# Editing a nanobody against HdnoR

The target was HdnoR, the HTH-type nicotine-responsive transcriptional repressor of Paenarthrobacter nicotinovorans.

Target sequence: MRISTVDRRQQLIDAAIRVIRRDGVESASLRTIASEAKASLAAVHVCFTNKDELMQAAAAELLQQLVRSIPRVVDGSEDVRAIAHRVMDLFWAQMVSDELNILAQFEIGIWAKRNPHHGDLSRTVYSDYEKEISKLLVAAAKRQKQTIAARNVARALIVIMDGCSLQYFADPSDPRHKDLCDNLVDAYLDRVGL

Starting nanobody, numbered sequentially along the chain: QVQLVETGGGLVQPGGSLRLSCTASGFTFDSSGMHWVRQAPGKGLEWLSGISAFRGNTFYADSVKGRFTISRDNAKNTLYLQMNSLQPDDTAVYFCAKNPFFGLIEDFAYWGQGTQVTVSS

Structure prediction before any mutation:
Amino acid sequence: MRISTVDRRQQLIDAAIRVIRRDGVESASLRTIASEAKASLAAVHVCFTNKDELMQAAAAELLQQLVRSIPRVVDGSEDVRAIAHRVMDLFWAQMVSDELNILAQFEIGIWAKRNPHHGDLSRTVYSDYEKEISKLLVAAAKRQKQTIAARNVARALIVIMDGCSLQYFADPSDPRHKDLCDNLVDAYLDRVGL
Amino acid sequence: QVQLVETGGGLVQPGGSLRLSCTASGFTFDSSGMHWVRQAPGKGLEWLSGISAFRGNTFYADSVKGRFTISRDNAKNTLYLQMNSLQPDDTAVYFCAKNPFFGLIEDFAYWGQGTQVTVSS
């Protein structure tokens, strides 16, 4: 069966993601990615002008998959505080499932920022994260007849996630990371009256 | 194919204890983070606990912290949940999970069939 250029492009993106998660961004090469995809180097060049274009597509797909993991509706959550903690639990469950994936996402964000052609990638991902979390918060606030600055609350949750996860990777033997994360969420929500 | 089989559920009185087991196959267990989740009647899925692969670090939701203990035996491809001080609102179907929400690349959410825990007088 002949594989279309669109199908081959996606296969190469998926292979690049596997290489990035396994070996890191700096170890990824067109040859390694082609080998992972069981494709020729020539087939890679049919789909992508250069390594930077392929790496951008892979980074965008990897980060969008994480955004898509955020639940759209959370049955049994009744208020904003419950939603905030459920979002934090989701993030921690994902991190425990694949610790190298979270490392890869920080690594990719830094790589994109250092490349002048890809500087908007991290901004877009944080905006998408904020938007999706905000939808859950708005739904909960509406049930409680509250008005909240949902985008600001969502952004604060993301700041807490990032800070706690970075410190977890610095010292995984410290048992306090998840508890600190949960306490910071409560402290922030207390501060803003939620 | 990934398979997860939970056992050890049952009927227990308030204040009682149960130990759940989950036998895993179809993937490299000792390199996977593992989780316990539950679903009470009419409610959504609730993440309870996770244990990382590389360092064995354990994490708990506030609702079960101090009462539940997650552990693993990589030689037996088995995940455990020791549940103490059980209360009626712990009544649920309990699942072990390799990835309880979404796969980020090629992985999907994988849960077992579940085991019923009922806490009542």

All structures and changes in binding were computed rather than measured.

## CDR3 and the residues around the target's Val96

The first variant combined F101M and E106G in CDR3. Phe101 had rested on the target's Leu90 and Ala93, while Glu106 formed a salt bridge with its Arg18. The pair was predicted, with some doubt, to weaken the complex, so the starting design remained the parent. No reliable pose emerged, though losing the charge pair may have mattered.

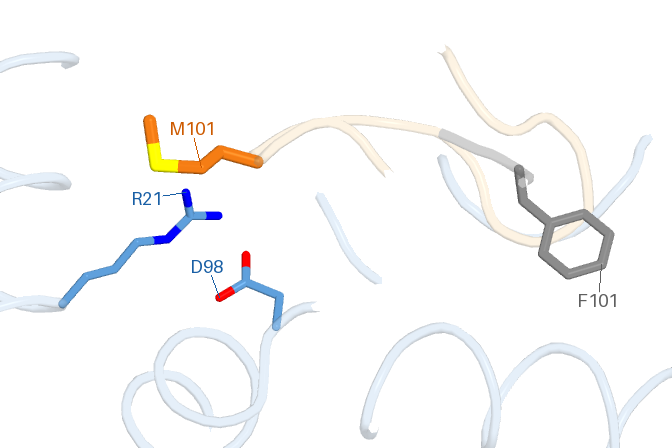
F101M near the target's Arg21 and Asp98, with the parent overlaid on the new pose, the old side chain gray, the new one orange and target residues blue. Here and below, any dashes link polar atoms that lie close in one sampled model; only those that persist from model to model count as bonds in the text.

Next came G50D and L104T. Gly50 had grazed the target's Val96, and Leu104 lay against its Asn101. In the model, these edits made the binder less sticky and were dropped. Its placement was uncertain, but burying an aspartate beside a valine could be costly.

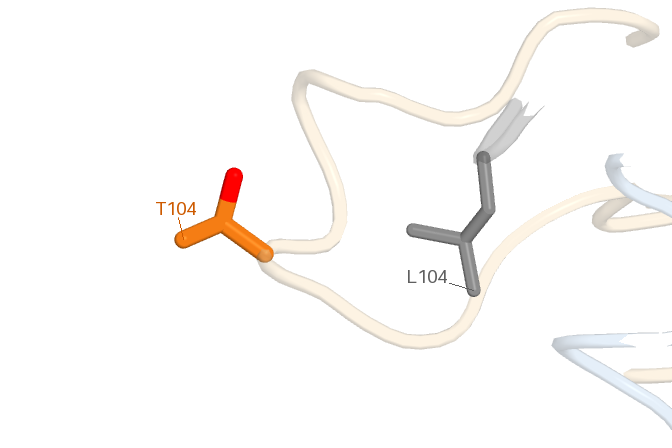
L104T, with the parent overlaid.

H35L and F54N followed. His35, in CDR1, had touched the target's Ala93 and Val96, hydrogen bonding to the Ala93 backbone and Ser97; Phe54 only brushed the target's Glu99. The edits were expected to lower affinity and were discarded. The pose was unresolved, but leucine's inability to make histidine's hydrogen bonds offered a plausible cause.

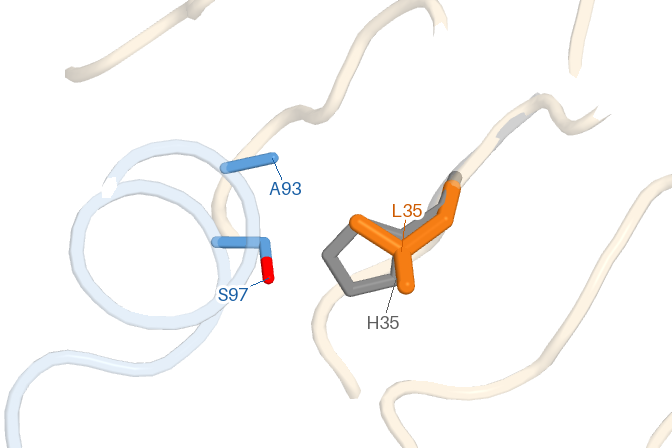
H35L with the target's Ala93 and Ser97, parent overlaid.

F101L, F102G and I105L altered CDR3 together. Phe101 had met the target's Leu90 and Ala93, Phe102 skimmed its Ser69, and Ile105 touched its Ile17. Predicted affinity was lower than that of the parent, which stayed. There were no dependable new contacts to explain why.

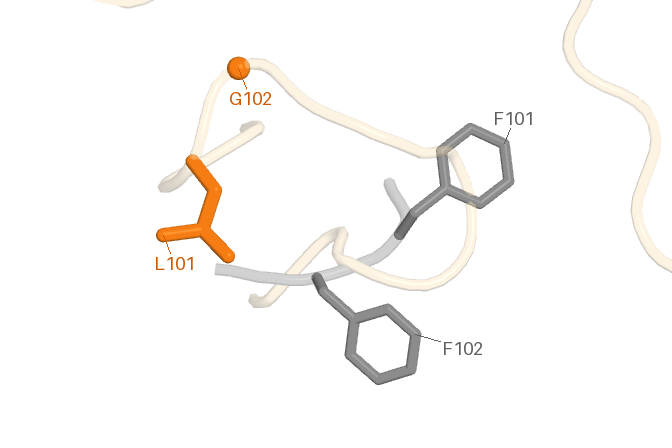
F101L and F102G, with the parent overlaid.

Another variant carried G50W, F59L and I105N. Gly50 had bordered the target's Val96, Phe59 nestled among its Trp92, Val96 and Tyr168, and Ile105 met its Ile17. This variant was predicted to bind less avidly and was set aside. It could not be placed reliably; tryptophan perhaps crowded the site, or leucine covered the aromatic patch poorly.

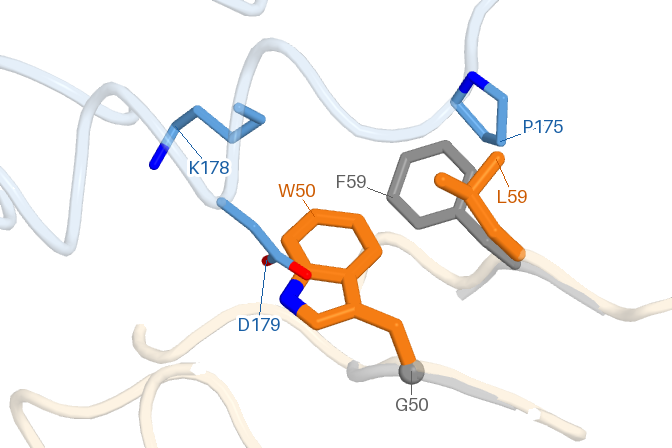
F59L and G50W with the target's Pro175, Lys178 and Asp179, parent overlaid.

H35F and F59V changed two residues that both touched the target's Val96. With these edits, the complex was predicted to form less readily, and neither was kept. No clear pose resulted. Phenylalanine lacks histidine's polar nitrogens and valine lacks a ring's reach, so either edit could have contributed.

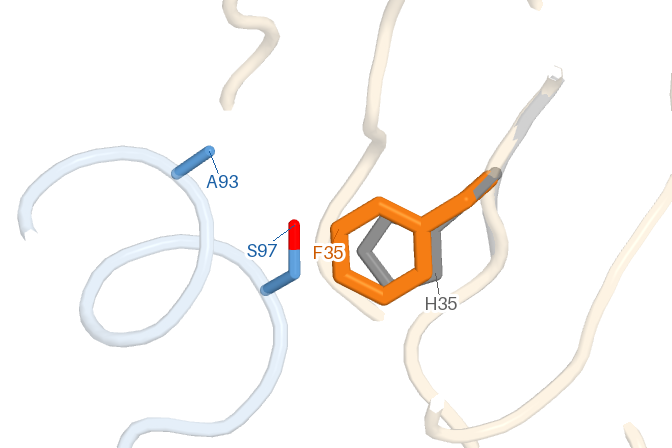
H35F with the target's Ala93 and Ser97, parent overlaid.

S52T and P100F altered two light contacts: Ser52 with the target's Val96, Glu99 and Tyr168, and Pro100 with its Ala93 and Ser97. The pair was expected to strengthen the complex, and this variant became the parent. Thr52 pressed against the target's Val96 and Glu99, and the Phe100 backbone hydrogen bonded to its Ser97, although Ile105 lost its packing against the target's Ile17. Threonine's extra methyl may have filled a gap, while replacing proline may have freed the backbone to bond.

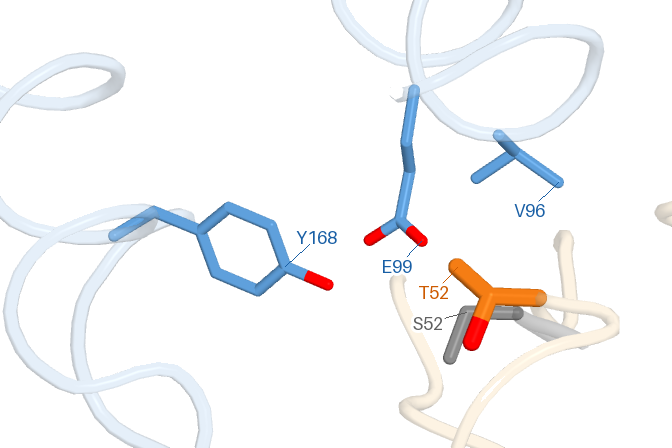
S52T with the target's Val96, Glu99 and Tyr168.

## CDR2 and its neighbouring loops

F59L was then paired with G103Y. Phe59 had occupied the target's Trp92, Val96 and Tyr168 patch, and the Gly103 backbone hydrogen bonded to its Gln65. The modelled binder became far less sticky, so the parent stood. The pose was uncertain, but leucine may have underfilled the patch, or tyrosine distorted a loop shape that glycine allowed.

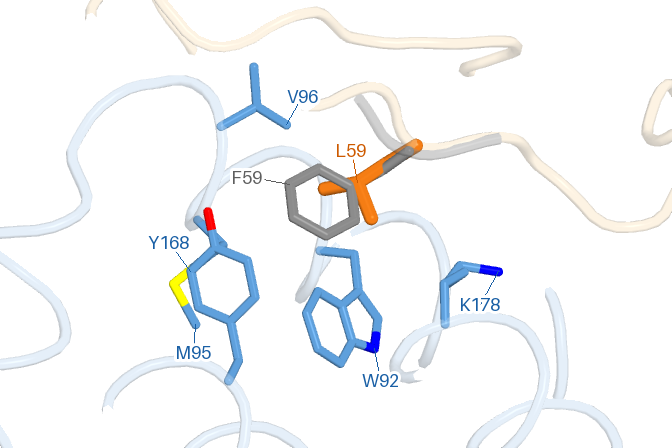
F59L with the target's Trp92, Met95, Val96, Tyr168 and Lys178.

N57E and G103Y replaced residues hydrogen bonded to the target's Tyr168 and Gln65, respectively. They were expected to lower affinity sharply and were dropped. No trustworthy pose emerged; disturbing either bond, or adding negative charge near the target's Glu99, might have been responsible.

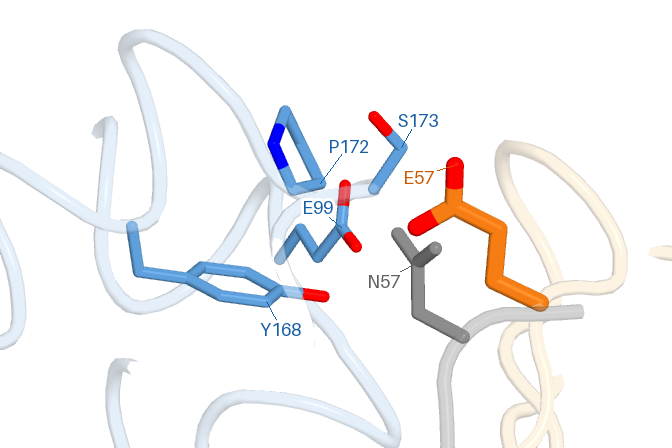
N57E with the target's Glu99, Tyr168, Pro172 and Ser173.

R55L and F102G changed residues with no consistent target contact in this parent. Predicted affinity was about the same, and the parent was retained. In a shifted pose, Leu55 leaned on the target's Pro172, and Gly102 skimmed its Ser69, Ile70, Pro71 and Leu90. The binder's Asp62 and Leu104 gained contacts with the target's Asp182 and Arg72, but the binder's Lys65 lost its salt bridge to Asp182. Gains and losses may have cancelled.

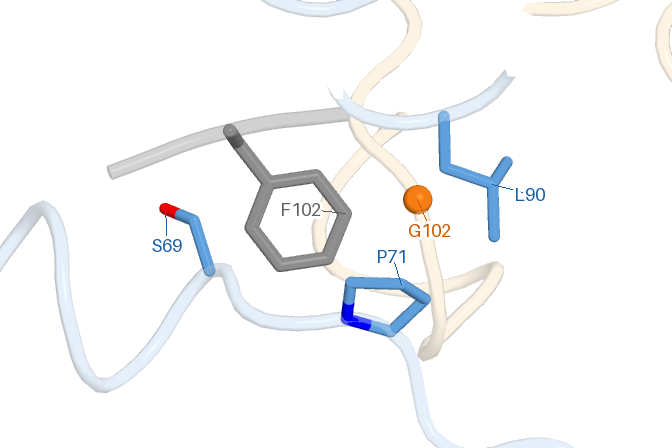
F102G with the target's Ser69, Pro71 and Leu90, parent overlaid.

M34F, N57E and F100Y came together. Met34 had grazed the target's Val96, while Asn57 and the Phe100 backbone bonded to its Tyr168 and Ser97. The variant was predicted to bind far less avidly and was discarded. Its pose was unresolved. Two large losses involving N57E cast suspicion on glutamate, without isolating it.

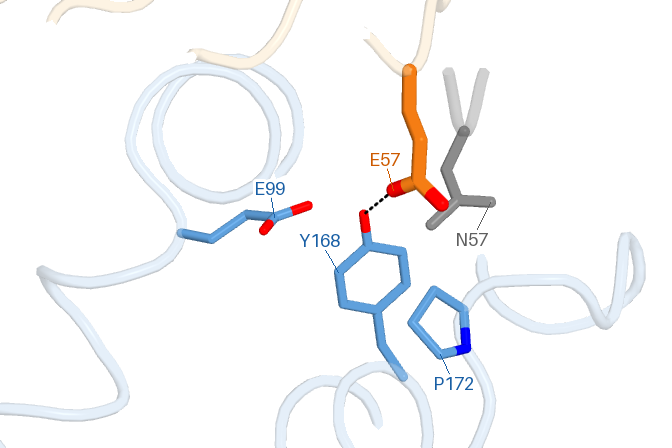
N57E with the target's Glu99, Tyr168 and Pro172.

H35M and F100Y altered two hydrogen-bond partners of the target's Ser97. Upon these edits, the modelled complex formed much less readily, and the parent stayed. No convincing pose appeared. Like leucine and phenylalanine, methionine probably could not supply His35's polar contact, though none was tested alone.

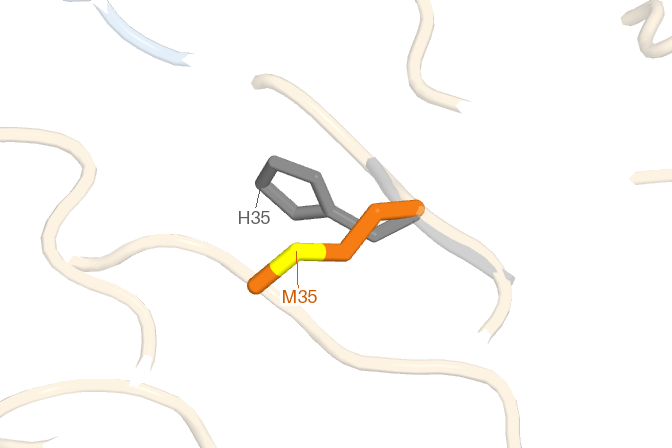
H35M, with the parent overlaid.

I51W and F59V both lay in CDR2, where Ile51 had brushed the target's Val96 and Phe59 covered the adjoining aromatic patch. They were expected to weaken the complex greatly and were rejected. Placement was unreliable; tryptophan may have strained the loop, and valine probably offered too little surface.

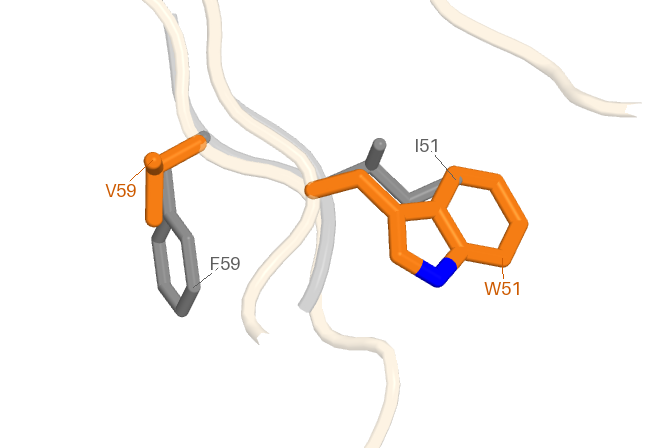
F59V and I51W, with the parent overlaid.

## The loop edges of the interface

F54T, F101L and I105L changed peripheral residues. Phe54 had no stable partner, Phe101 rested on the target's Gln94, and Ile105 just reached its Asp14. The edits were expected to raise affinity, and all were carried forward. Leu101 only grazed the target's Gln94, while Thr54 and Leu105 touched nothing on the target consistently, so contacts did not explain the gain. F101L and I105L had earlier fared worse alongside F102G, suggesting that context mattered.

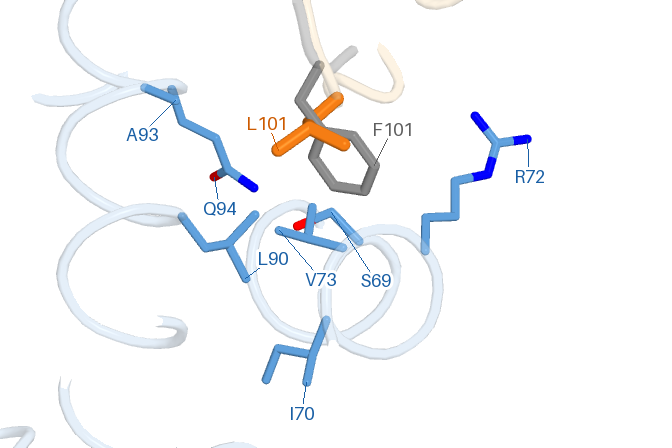
F101L with the target's Ser69, Ile70, Arg72, Val73, Leu90, Ala93 and Gln94.

T52S, L101M and A109G followed. Thr52 had pressed on the target's Val96 and Glu99, Leu101 brushed its Gln94, and Ala109 had no lasting contact. Computed affinity was far lower, so the parent remained. The pose moved: Ser52 and Gly109 held no steady contact, and Met101 made only glancing ones. Asn57 lost its bond to the target's Tyr168, and Phe59 left its Lys178. New contacts, including a salt bridge from Arg55 to the target's Glu99, apparently could not compensate. Losing threonine's methyl was a plausible cause.

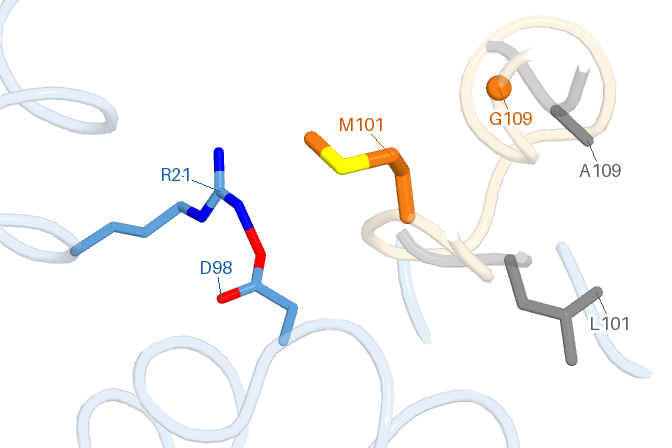
L101M and A109G with the target's Arg21 and Asp98, parent overlaid.

R55L was next combined with A109G. Arg55 had scarcely reached the target's Pro172, and Ala109 lacked a regular partner. The variant was predicted to bind more avidly and became the parent. Leu55 settled against the target's Pro172 and framework Trp47 against its Lys178, while Gly109 stayed without steady contact. Leucine probably suited proline's nonpolar ring better than arginine did, although A109G may have helped indirectly.

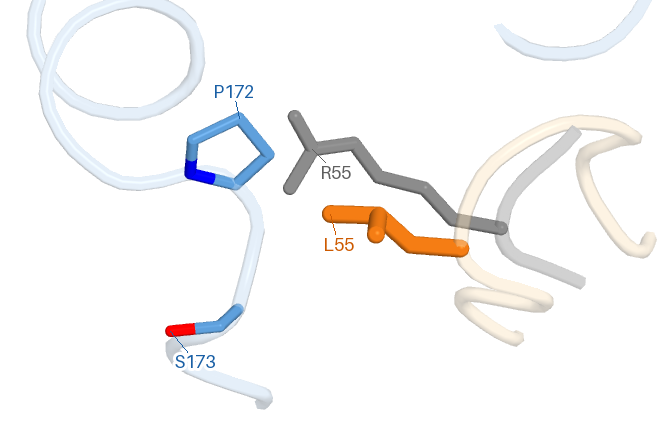
R55L with the target's Pro172 and Ser173.

N99D and F102K replaced CDR3 residues that lightly touched the target's Ser97 and Gln65, respectively. The complex was predicted to form about as readily, and neither edit was kept. Asp99 still grazed the target's Ser97, while Lys102 and the Gly103 backbone engaged its Ser69. These and other new contacts may have been offset by framework Lys43 losing its hydrogen bond to the target's Ser77.

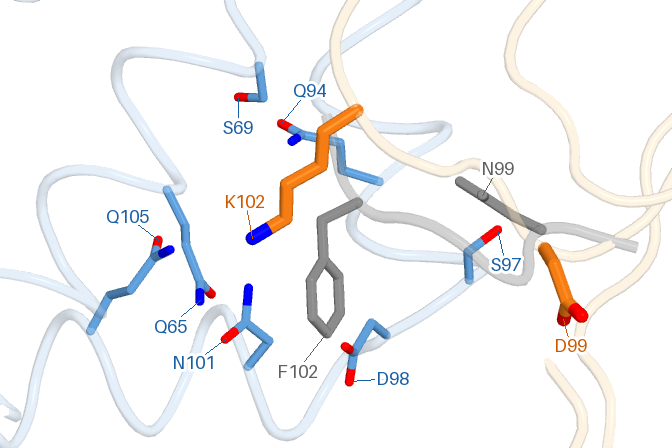
F102K and N99D with the target's Gln65, Ser69, Gln94, Ser97, Asp98, Asn101 and Gln105.

L55I, L104Y and L105D replaced three leucines. Leu55 had rested on the target's Pro172 and Leu104 on its Ser69, while Leu105 had no stable partner. The edits were expected to weaken the complex and were dropped. Tyr104 met the target's Ile17 and Glu61, and Asp105 brushed its Arg72, but Ile55 held no steady contact. The framework also lost contacts with the target's Ser77 and Asp179, despite gains elsewhere. Isoleucine, branching nearer the backbone, may have lacked leucine's reach.

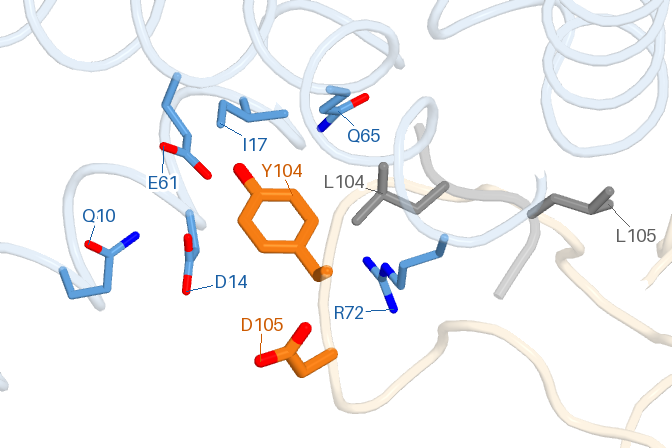
L104Y and L105D with the target's Gln10, Asp14, Ile17, Glu61, Gln65 and Arg72, parent overlaid.

## The whole interface

The best design carried S52T, F54T, R55L, P100F, F101L, I105L and A109G. It was predicted to bind far better than the start, with moderate confidence in its modelled interface.

Final sequence: QVQLVETGGGLVQPGGSLRLSCTASGFTFDSSGMHWVRQAPGKGLEWLSGITATLGNTFYADSVKGRFTISRDNAKNTLYLQMNSLQPDDTAVYFCAKNFLFGLLEDFGYWGQGTQVTVSS

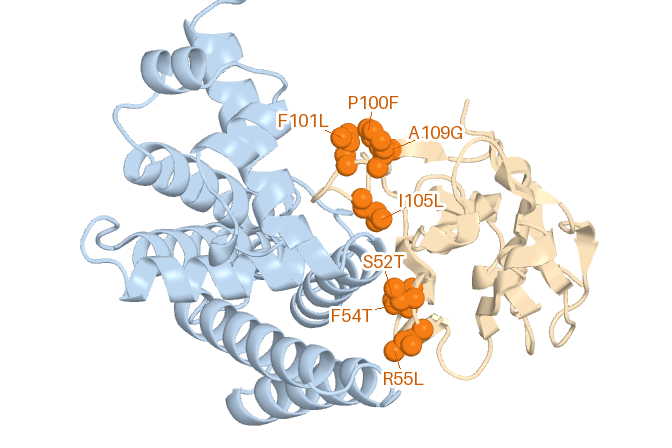
The final complex, with the target pale blue, the binder pale orange and side chains differing from the start as orange spheres.

The predictions favored a binder centred on the target's helix bearing Trp92, Ala93, Val96 and Ser97. On the binder, this meant hydrogen-bonding His35, small, branched Thr52 and aromatic Phe59. Nearby, neutral Asn57 bonded to the target's Tyr168 and Pro172 backbone, and nonpolar Leu55 covered that proline. The framework contributed too, with Trp47 against the target's Asp89, Ala93 and Lys178, and positive Lys65 paired with its Asp179 and Asp182.

The predictions disfavored variants with nonpolar replacements for His35, smaller side chains at 59, charge or bulk at 50, glutamate at 57, or tyrosine at 100 or 103. Because edits always came in groups, each of these preferences remained an inference.